The binder covered a surface of muconolactone delta-isomerase, from Actinomycetes, made mostly of loops and bordered by a helix and short pieces of strand. It was an antibody Fv, with its heavy and light chains each numbered sequentially.

Target: MLFIARMTVEFSESLSPEEIREYQQREKAYSAALQEKGIMKAIWRVAGQYSNYSIYNVRDHDHLHEIMTGFPMFQYMDIKIEPLSRHPNALHYYFQE

Starting design: VH: EVQLVESGGGLVQPKGSLKLSCATSGFVFSTSIMHWVRQAPGKDLEWVARIERRSNNYATYYAASVKDRITISRDDSQSMLYLEMNSLRSEDTAMYYCVRVNYNEEGIPEYFWGQGTTLTVSS VL: EIQMTQTTSSLSASLGDRVTISCRASQDIDKRLNWYQQQPDGAVKLLIYYASYLQSGVPSRFSGSGSGTDYSLTITNLEQEDIATYFCQQYYSDVYTFGGGTKLEIK

The two are predicted to dock like this:
């Protein structure tokens, strides 16, 4: 099942720069693992914002929930999710299955 | 581009009421922490109030000097910040600034200040 | 509320000088301290965050230091553009407070 997420990061003002860097390091590792597993299919920076659009291929809604809540920064994120289906004009080479 | 435009200032009598507005654009408002800061003529900057983002249930915090007379609120659907002030006093005469705190992709805080709106409480 | 004290309300210095502006908190604020520059026209800019971190685009002649209750902003090699008022501000507590400001003038 395919989903697109828009994730916006909003850190608490009480966090130190060191705490922010530690969250960023853990987030990078988590995102890398999802990409290696074929769960996160794409991730793009919204230019000029601490936001991304990312595409997920998950088994079901429970799997999606596990992936979303597993982000180290989850408590500091606004996540908007939309389900996706294949577009009839899509070219097969966008994603390898 | 980030824009913060304050409005609703003017001349008000003592014990009167006023509602200031800050119209925002160019950023994700629902995830922003928003502040009001004021500066009386020739005086220091004074923090007035803060309202948290949606994920923190819009928690509000106030300076002791204004607590119980002032209410900060927001409308995420319209990207608007508000400051409702009651029982106005001469010491509330100031320029009022809308301030946004945002963290960029490097985790560095960025402060965006509006141009301000002037409230004058006649004595 | 946490009180922030800048005992020096104004400074006068020459171009090229080194100045230090002090800020003292009424309690330990664990480096949750910002420094702002307010231009004569009223525009406000963040210079230093978390006591010692230089904001992007701020010249390296600005630096911040301190811990606990005592903090300082140092400006070296003063330039004409440094004519401004400098405020410290704590964000350790849920109720934020500013210092009284220090106006810098260049002879």
């Amino acid at each position: 099942m395919l989903f697109i997420a828009r994730m916006t990061v909003e850190f608490s003002e009480s966090l130190s720069p060191e705490e922010i860097r530690e969250y960023q390091q853990r987030e990078k590792a988590y995102s890398a693992a999802l990409q290696e597993k074929g769960i996160m299919k794409a991730i793009w920076r919204v230019a000029g914002q601490y936001s991304n659009y990312s595409i997920y291929n998950v088994r079901d809604h429970d799997h999606l929930h596990e992936i979303m809540t597993g982000f180290p920064m989850f408590q500091y994120m606004d996540i908007k999710i939309e389900p996706l289906s294949r577009h009839p004009n899509a070219l097969h080479y966008y994603f390898q299955e | 581009e980030v824009q913060l435009v304050e409005s609703g200032g003017g001349l008000v009598q003592p014990k009167g009421s006023l509602k200031l507005s800050c119209a925002t654009s160019g950023f994700v408002f629902s995830t922003s922490i928003m502040h009001w800061v004021r500066q009386a003529p020739g005086k220091d900057l004074e923090w007035v109030a803060r309202i948290e983002r949606r994920s923190n249930n819009y928690a509000t915090y106030y300076a002791a000097s204004v607590k119980d007379r002032i209410t900060i609120s927001r409308d995420d659907s319209q990207s608007m910040l508000y400051l409702e002030m009651n029982s106005l006093r001469s010491e509330d005469t100031a320029m009022y600034y809308c301030v946004r705190v945002n963290y960029n992709e490097e985790g560095i805080p960025e402060y965006f200040w509006g141009q301000g709106t002037t409230l004058t409480v006649s004595s | 509320e946490i009180q922030m004290t800048q005992t020096t309300s104004s400074l006068s210095a020459s171009l090229g000088d080194r100045v230090t502006i002090s800020c003292r908190a009424s309690q330990d604020i664990d480096k949750r301290l910002n420094w702002y520059q307010q231009q004569p026209d009223g525009a406000v800019k963040l210079l230093i965050y978390y006591a010692s971190y230089l904001q992007s685009g701020v010249p390296s002649r600005f630096s911040g230091s301190g811990s606990g209750t005592d903090y300082s902003l140092t400006i070296t090699n003063l330039e004409q553009e440094d004519i401004a008022t400098y405020f410290c501000q704590q964000y350790y507590s849920d109720v934020y407070t500013f210092g009284g400001g220090t106006k810098l003038e260049i002879k």

All structures and outcomes here came from computation, and none was measured in a laboratory. Each mutant was compared with its parent, the best design up to that point.

## Heavy R54K

The mutant containing heavy R54K was predicted to bind more tightly, and it became the parent. In CDR-H2, R54 had formed a salt bridge with target D78, whereas lysine found no lasting partner. Heavy V28 now packed against target Q49 and heavy E105 hydrogen-bonded to the target G48 backbone, but heavy H35 lost its bond to target E13. These exchanges did not clearly explain the gain.

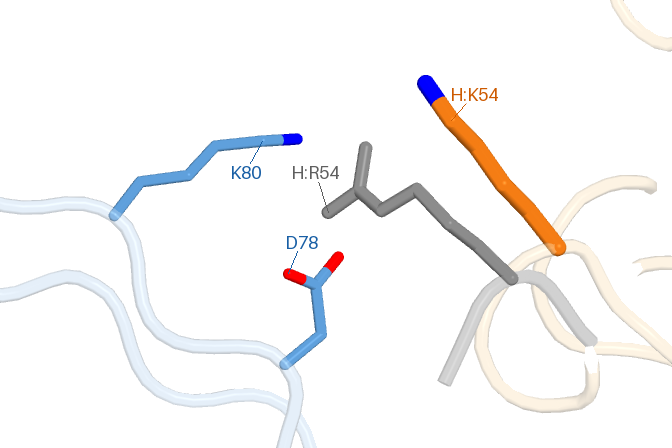
Heavy R54K near target D78 and K80, with the old side chain gray, the new one orange and target residues blue. Each close-up shows one of several predicted models, with close polar atoms joined by dashes; the text follows the consensus of the predictions, so the two can differ.

## Heavy I33S and E106D, light Y91R

After these mutations, the modelled binder held the target more loosely than the parent did. Light R91 made a salt bridge with target E13, which tyrosine had only grazed. However, heavy position 33 traded packing on E13 for a backbone hydrogen bond to target E10, and the shorter heavy D106 lost the backbone bond to target Q24. Pairing opposite charges was apparently not enough.

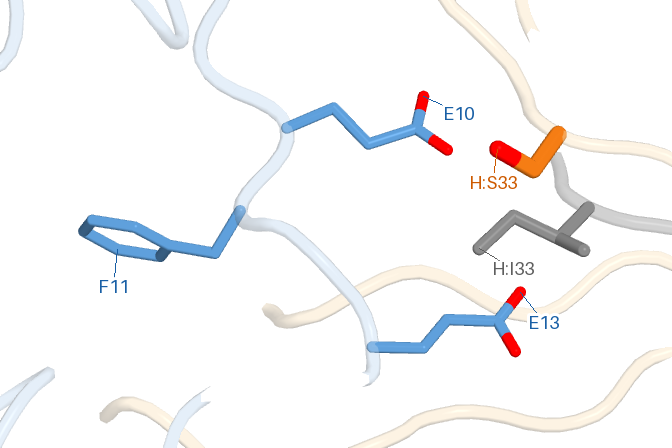
Heavy I33S near target E10, F11 and E13.

## Heavy V28D and E106D, light Y91K

With these mutations, affinity was expected to stay put, so the parent was kept. Light K91 formed a salt bridge with target E13, while heavy D28 gave up valine's packing on target Q49. This time heavy D106 preserved the bond to target Q24. Gains and losses may have cancelled.

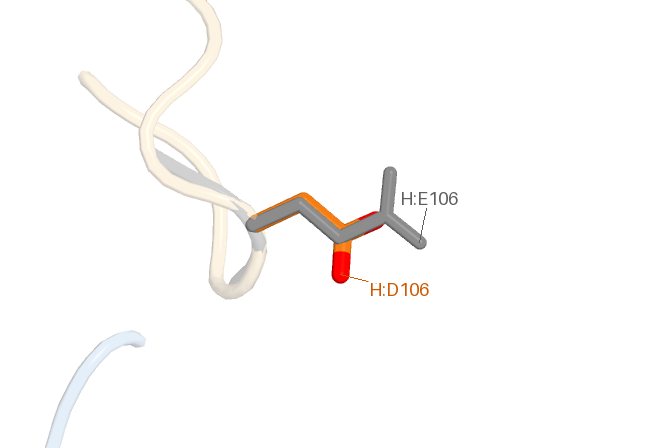
Heavy E106D, with no target residue near enough to draw.

## Heavy Y111F, light Y49R and Y91N

This form performed far worse than the parent in the prediction. Light Y49, a framework residue, had packed against target P17, which arginine merely brushed. Heavy F111 lost tyrosine's slight contact with target E13, while light N91 gained a hydrogen bond to the E13 backbone. Aromatic faces pack well on proline rings, so losing Y49 plausibly contributed.

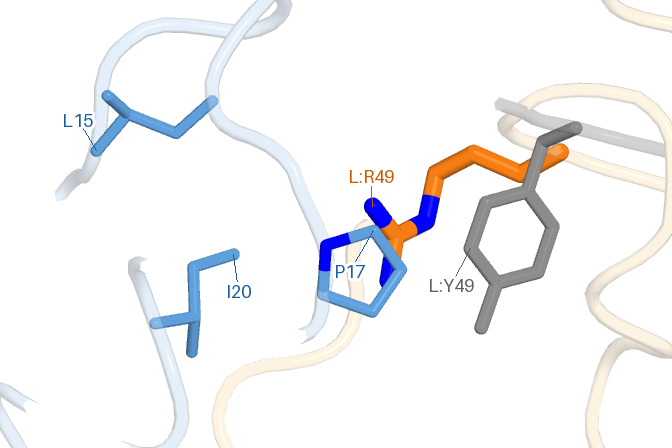
Light Y49R near target L15, P17 and I20.

## Heavy N104Y and E105H

The mutant carrying this CDR-H3 pair was predicted to bind far more loosely. Heavy N104 had only skimmed target Y50, but heavy E105 had packed against and hydrogen-bonded to target R45 and G48. The mutant could not be placed reliably on the target, so its contacts offered no explanation.

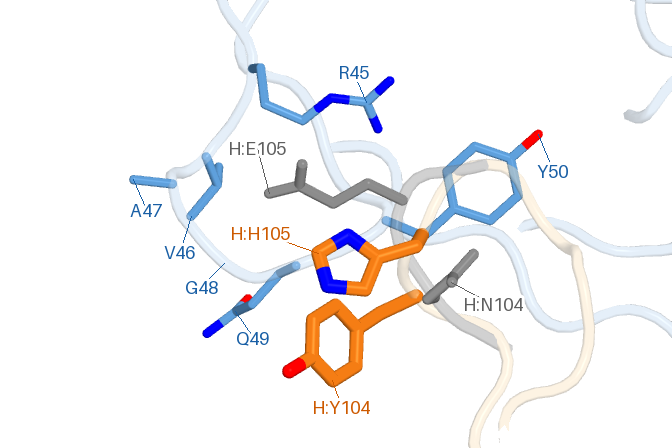
Heavy N104Y and E105H near target R45 through Y50.

## Heavy V101F, light R32H

After this pair, the binder was predicted to hold on more tightly, and it became the parent. Heavy F101 packed against target E13, which valine had hardly reached, and heavy Y111 gained a hydrogen bond to that glutamate. Light H32 gave up arginine's salt bridge with target E19, but kept the bond to the target S14 backbone and added packing there. A closer fit around this loop probably helped, though neither mutation was tested alone.

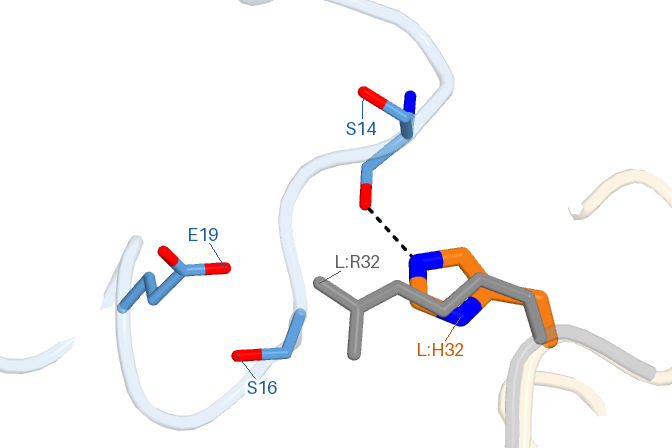
Light R32H near target S14, S16 and E19.

## Heavy R50S

With heavy R50S, computed affinity decreased, and the mutation was dropped. In CDR-H2, arginine had made only glancing contact with target E13, and serine made no consistent contact. A positive charge can favor a nearby carboxylate without a direct salt bridge, which may explain the loss.

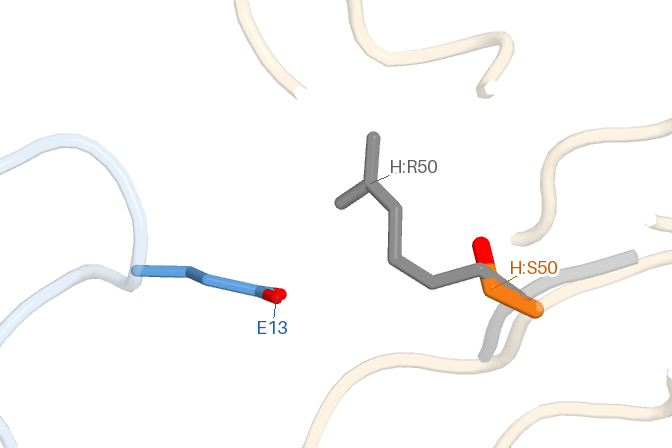
Heavy R50S near target E13.

## Heavy R53Y

The heavy R53Y form was predicted to perform on a par with the parent and was not adopted. Like arginine, tyrosine packed against target E10 and hydrogen-bonded to the target F11 backbone. Reach and a hydrogen-bond donor seemed to matter more here than charge.

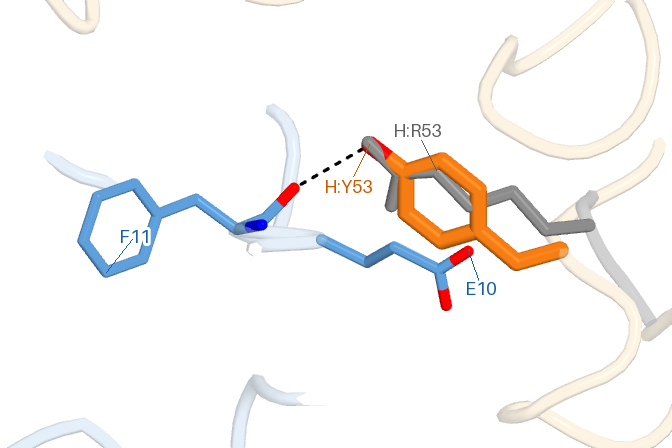
Heavy R53Y near target E10 and F11.

## Heavy T31N, R53Y and N102V

The sequence containing these mutations bound more tightly in the model and became the parent. In CDR-H1, heavy N31 packed against target T8, whereas threonine had rested on target E10. Heavy Y53 preserved arginine's contacts, and heavy position 102 had no steady partner before or after. Since R53Y alone had been neutral, the gain presumably involved one or both of the other mutations.

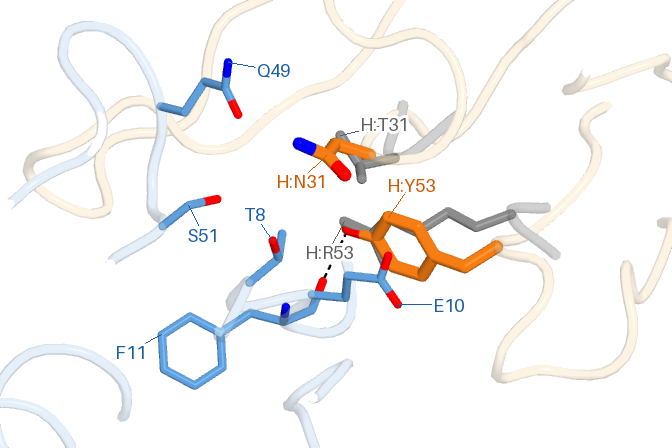
Heavy T31N and R53Y near target T8, E10, F11, Q49 and S51.

## Heavy H35Q and R50L, light Y53V

After these mutations, the predicted hold was far looser. Heavy Q35 lost the hydrogen bond to target E13 that histidine had by then regained, and heavy L50 removed a positive charge near E13. Light V53 lost tyrosine's packing on target P17 and E18 and its bond to E18. Weakening two areas together probably accounted for the large drop.

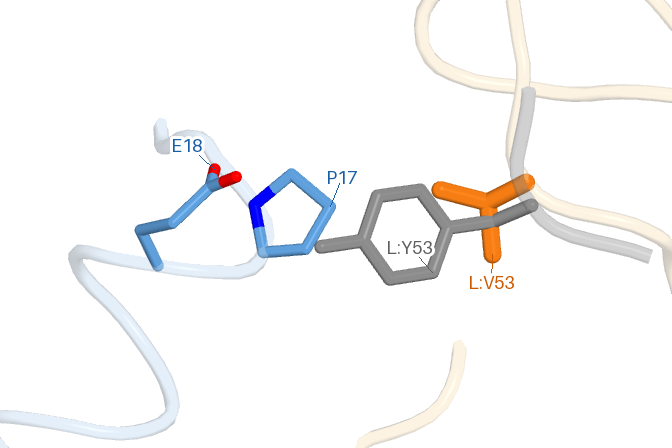
Light Y53V near target P17 and E18.

## Heavy S30K

With heavy S30K, affinity was expected to remain about the same, and the parent stood. Serine and lysine both only grazed target E10, so the added charge formed no salt bridge.

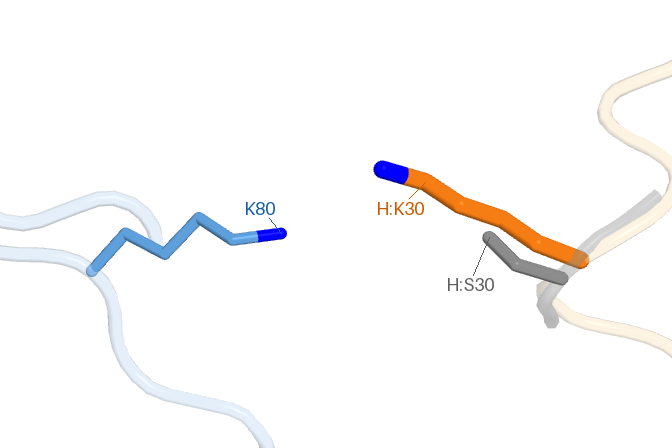
Heavy S30K near target K80.

## Heavy S55H, light Y50K

This form was predicted to perform worse than the parent. Heavy S55 had hydrogen-bonded to target E10, which the bulkier histidine only brushed. Light K50 still packed on target S16 and P17, as tyrosine had. The missing hydrogen bond was the clearest change, though losing the aromatic ring may also have counted.

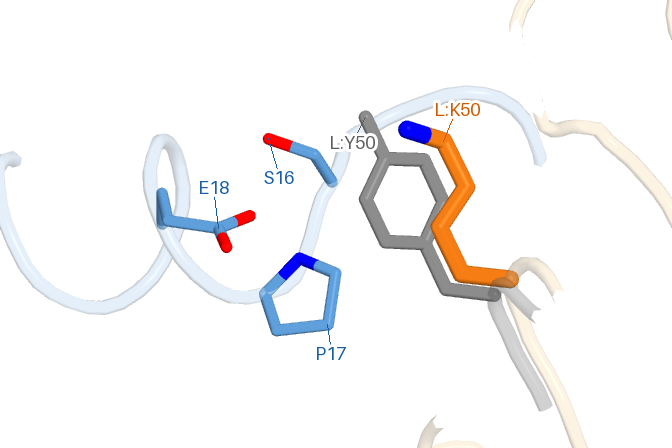
Light Y50K near target S16, P17 and E18.

## Heavy Y53S, light Y49W and Y50G

The mutant containing these changes bound far more loosely in the prediction. Heavy S53 hydrogen-bonded to target E10 but lost tyrosine's packing there and its bond to the target F11 backbone. Light G50, lacking a side chain, surrendered the packing on target S16 and P17. Light W49 kept P17 and also reached target I20, which apparently could not offset the removal of two tyrosine rings.

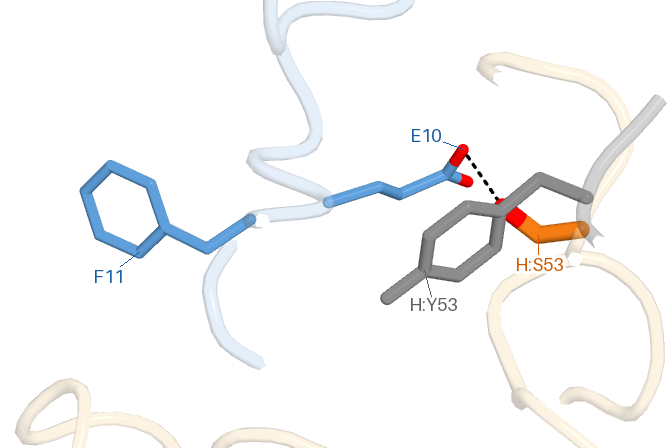
Heavy Y53S near target E10 and F11.

## Heavy F101T

After heavy F101T, the modelled binder held on more loosely than the parent. Threonine still packed on target E13 and even added a hydrogen bond to it. Elsewhere, however, heavy N31, Y103 and E105 lost contacts with target T8, S12 and R45, respectively. The bulk of phenylalanine may have supported the wider interface.

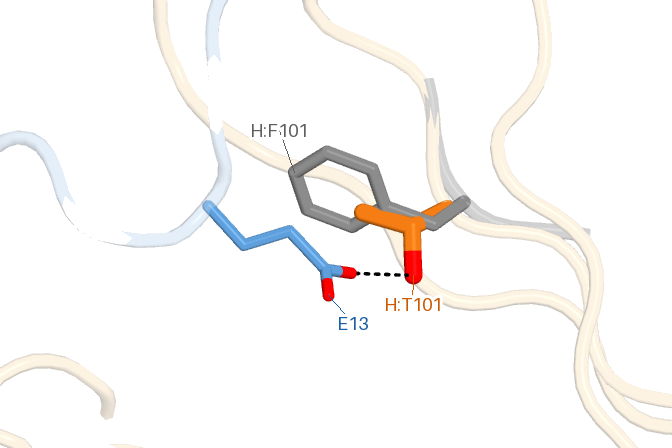
Heavy F101T near target E13.

## Light Y53W and Y96F

With this pair, predicted affinity hardly moved, and the parent was retained. Light W53 kept its packing on target P17 but lost contact with target E18, including a hydrogen bond. Light F96, lacking the hydroxyl, lost its bond to target E13 but still packed there. The rings seemed more important than the hydroxyls.

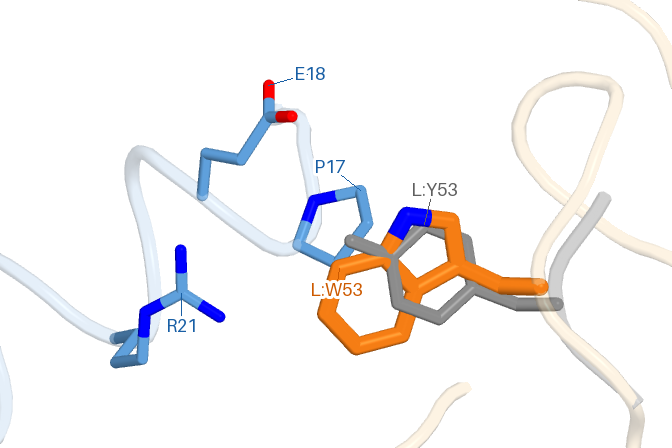
Light Y53W near target P17, E18 and R21.

## Heavy E105D and Y111G, light Y96F

This form was computed to perform far worse than the parent. The shorter heavy D105 kept its contacts with target R45 and Q49 but no longer reached target G48. Heavy G111 and light F96 each lost a hydrogen bond to target E13. Y96F had been tolerated before, which pointed toward the heavy mutations, although E13 may have been unable to spare both bonds.

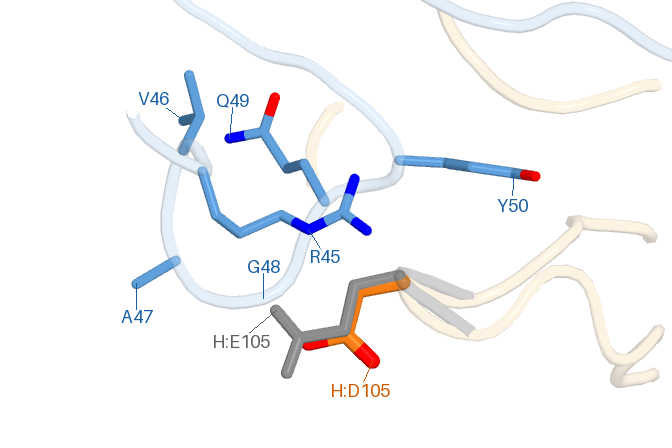
Heavy E105D near target R45 through Y50.

## Heavy Y111H, light Y91H

The sequence containing this pair was predicted to bind far more loosely. Heavy H111 lost tyrosine's hydrogen bond to target E13, and light H91 lost its packing on E13 and target S14. The binder shifted, pulling heavy Y53 from its contacts with target E10 and F11. The smaller rings may have been unable to hold the loop in place.

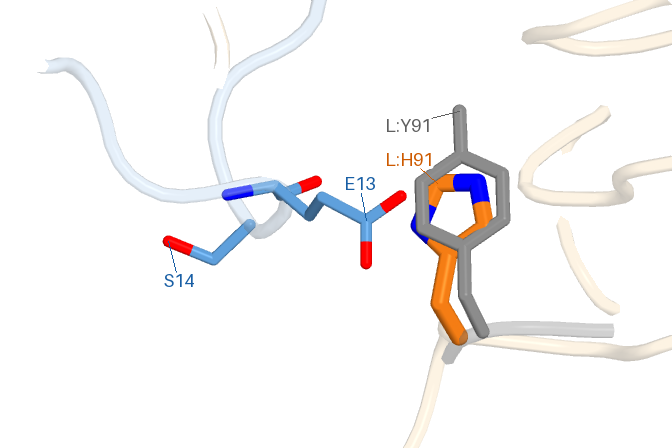
Light Y91H near target E13 and S14.

## Heavy Y53W and N104D, light Y53V

After these mutations, the predicted hold was looser than the parent's. Heavy W53 packed on target E10 and F11 but lacked tyrosine's bond to the F11 backbone. Heavy D104, like asparagine, only skimmed target Y50. Light V53 again lost the packing on target P17 and E18, and light Y49 lost P17 too. Either position 53 mutation could have contributed.

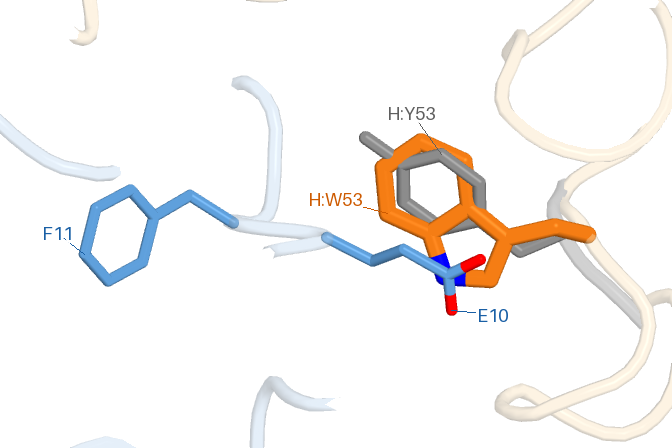
Heavy Y53W near target E10 and F11.

## What the target favored

The best design carried heavy T31N, R53Y, R54K, V101F and N102V with light R32H. It was predicted to bind far better than the starting design, through a confidently modelled interface.

Final design: VH: EVQLVESGGGLVQPKGSLKLSCATSGFVFSNSIMHWVRQAPGKDLEWVARIEYKSNNYATYYAASVKDRITISRDDSQSMLYLEMNSLRSEDTAMYYCVRFVYNEEGIPEYFWGQGTTLTVSS VL: EIQMTQTTSSLSASLGDRVTISCRASQDIDKHLNWYQQQPDGAVKLLIYYASYLQSGVPSRFSGSGSGTDYSLTITNLEQEDIATYFCQQYYSDVYTFGGGTKLEIK

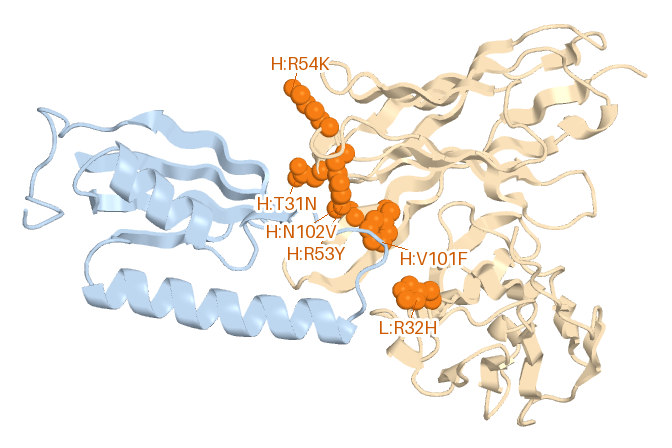
The final complex, with the target pale blue, the binder pale orange and side chains that differ from the start as orange spheres.

The predictions favored surrounding target E13 with aromatic side chains at heavy F101 and light Y91 and Y96, hydrogen-bond donors at heavy H35 and Y111, and the nearby charge of heavy R50. Target E10 and F11 suited a long donor, tyrosine or arginine, at heavy 53 and a small hydroxyl at heavy S55. Target P17 favored rings at light 49, 50 and 53. Light H32 met target S14, heavy Y103 covered target F11, S12 and I20, and heavy E105 reached across target R45, G48 and Q49.

The predictions argued against shrinking heavy F101, stripping the rings around target P17, or replacing heavy R50, E105 or Y111, although only the cases for F101 and R50 rested on single mutations. Adding a salt bridge or hydrogen bond at the expense of packing brought no predicted gain.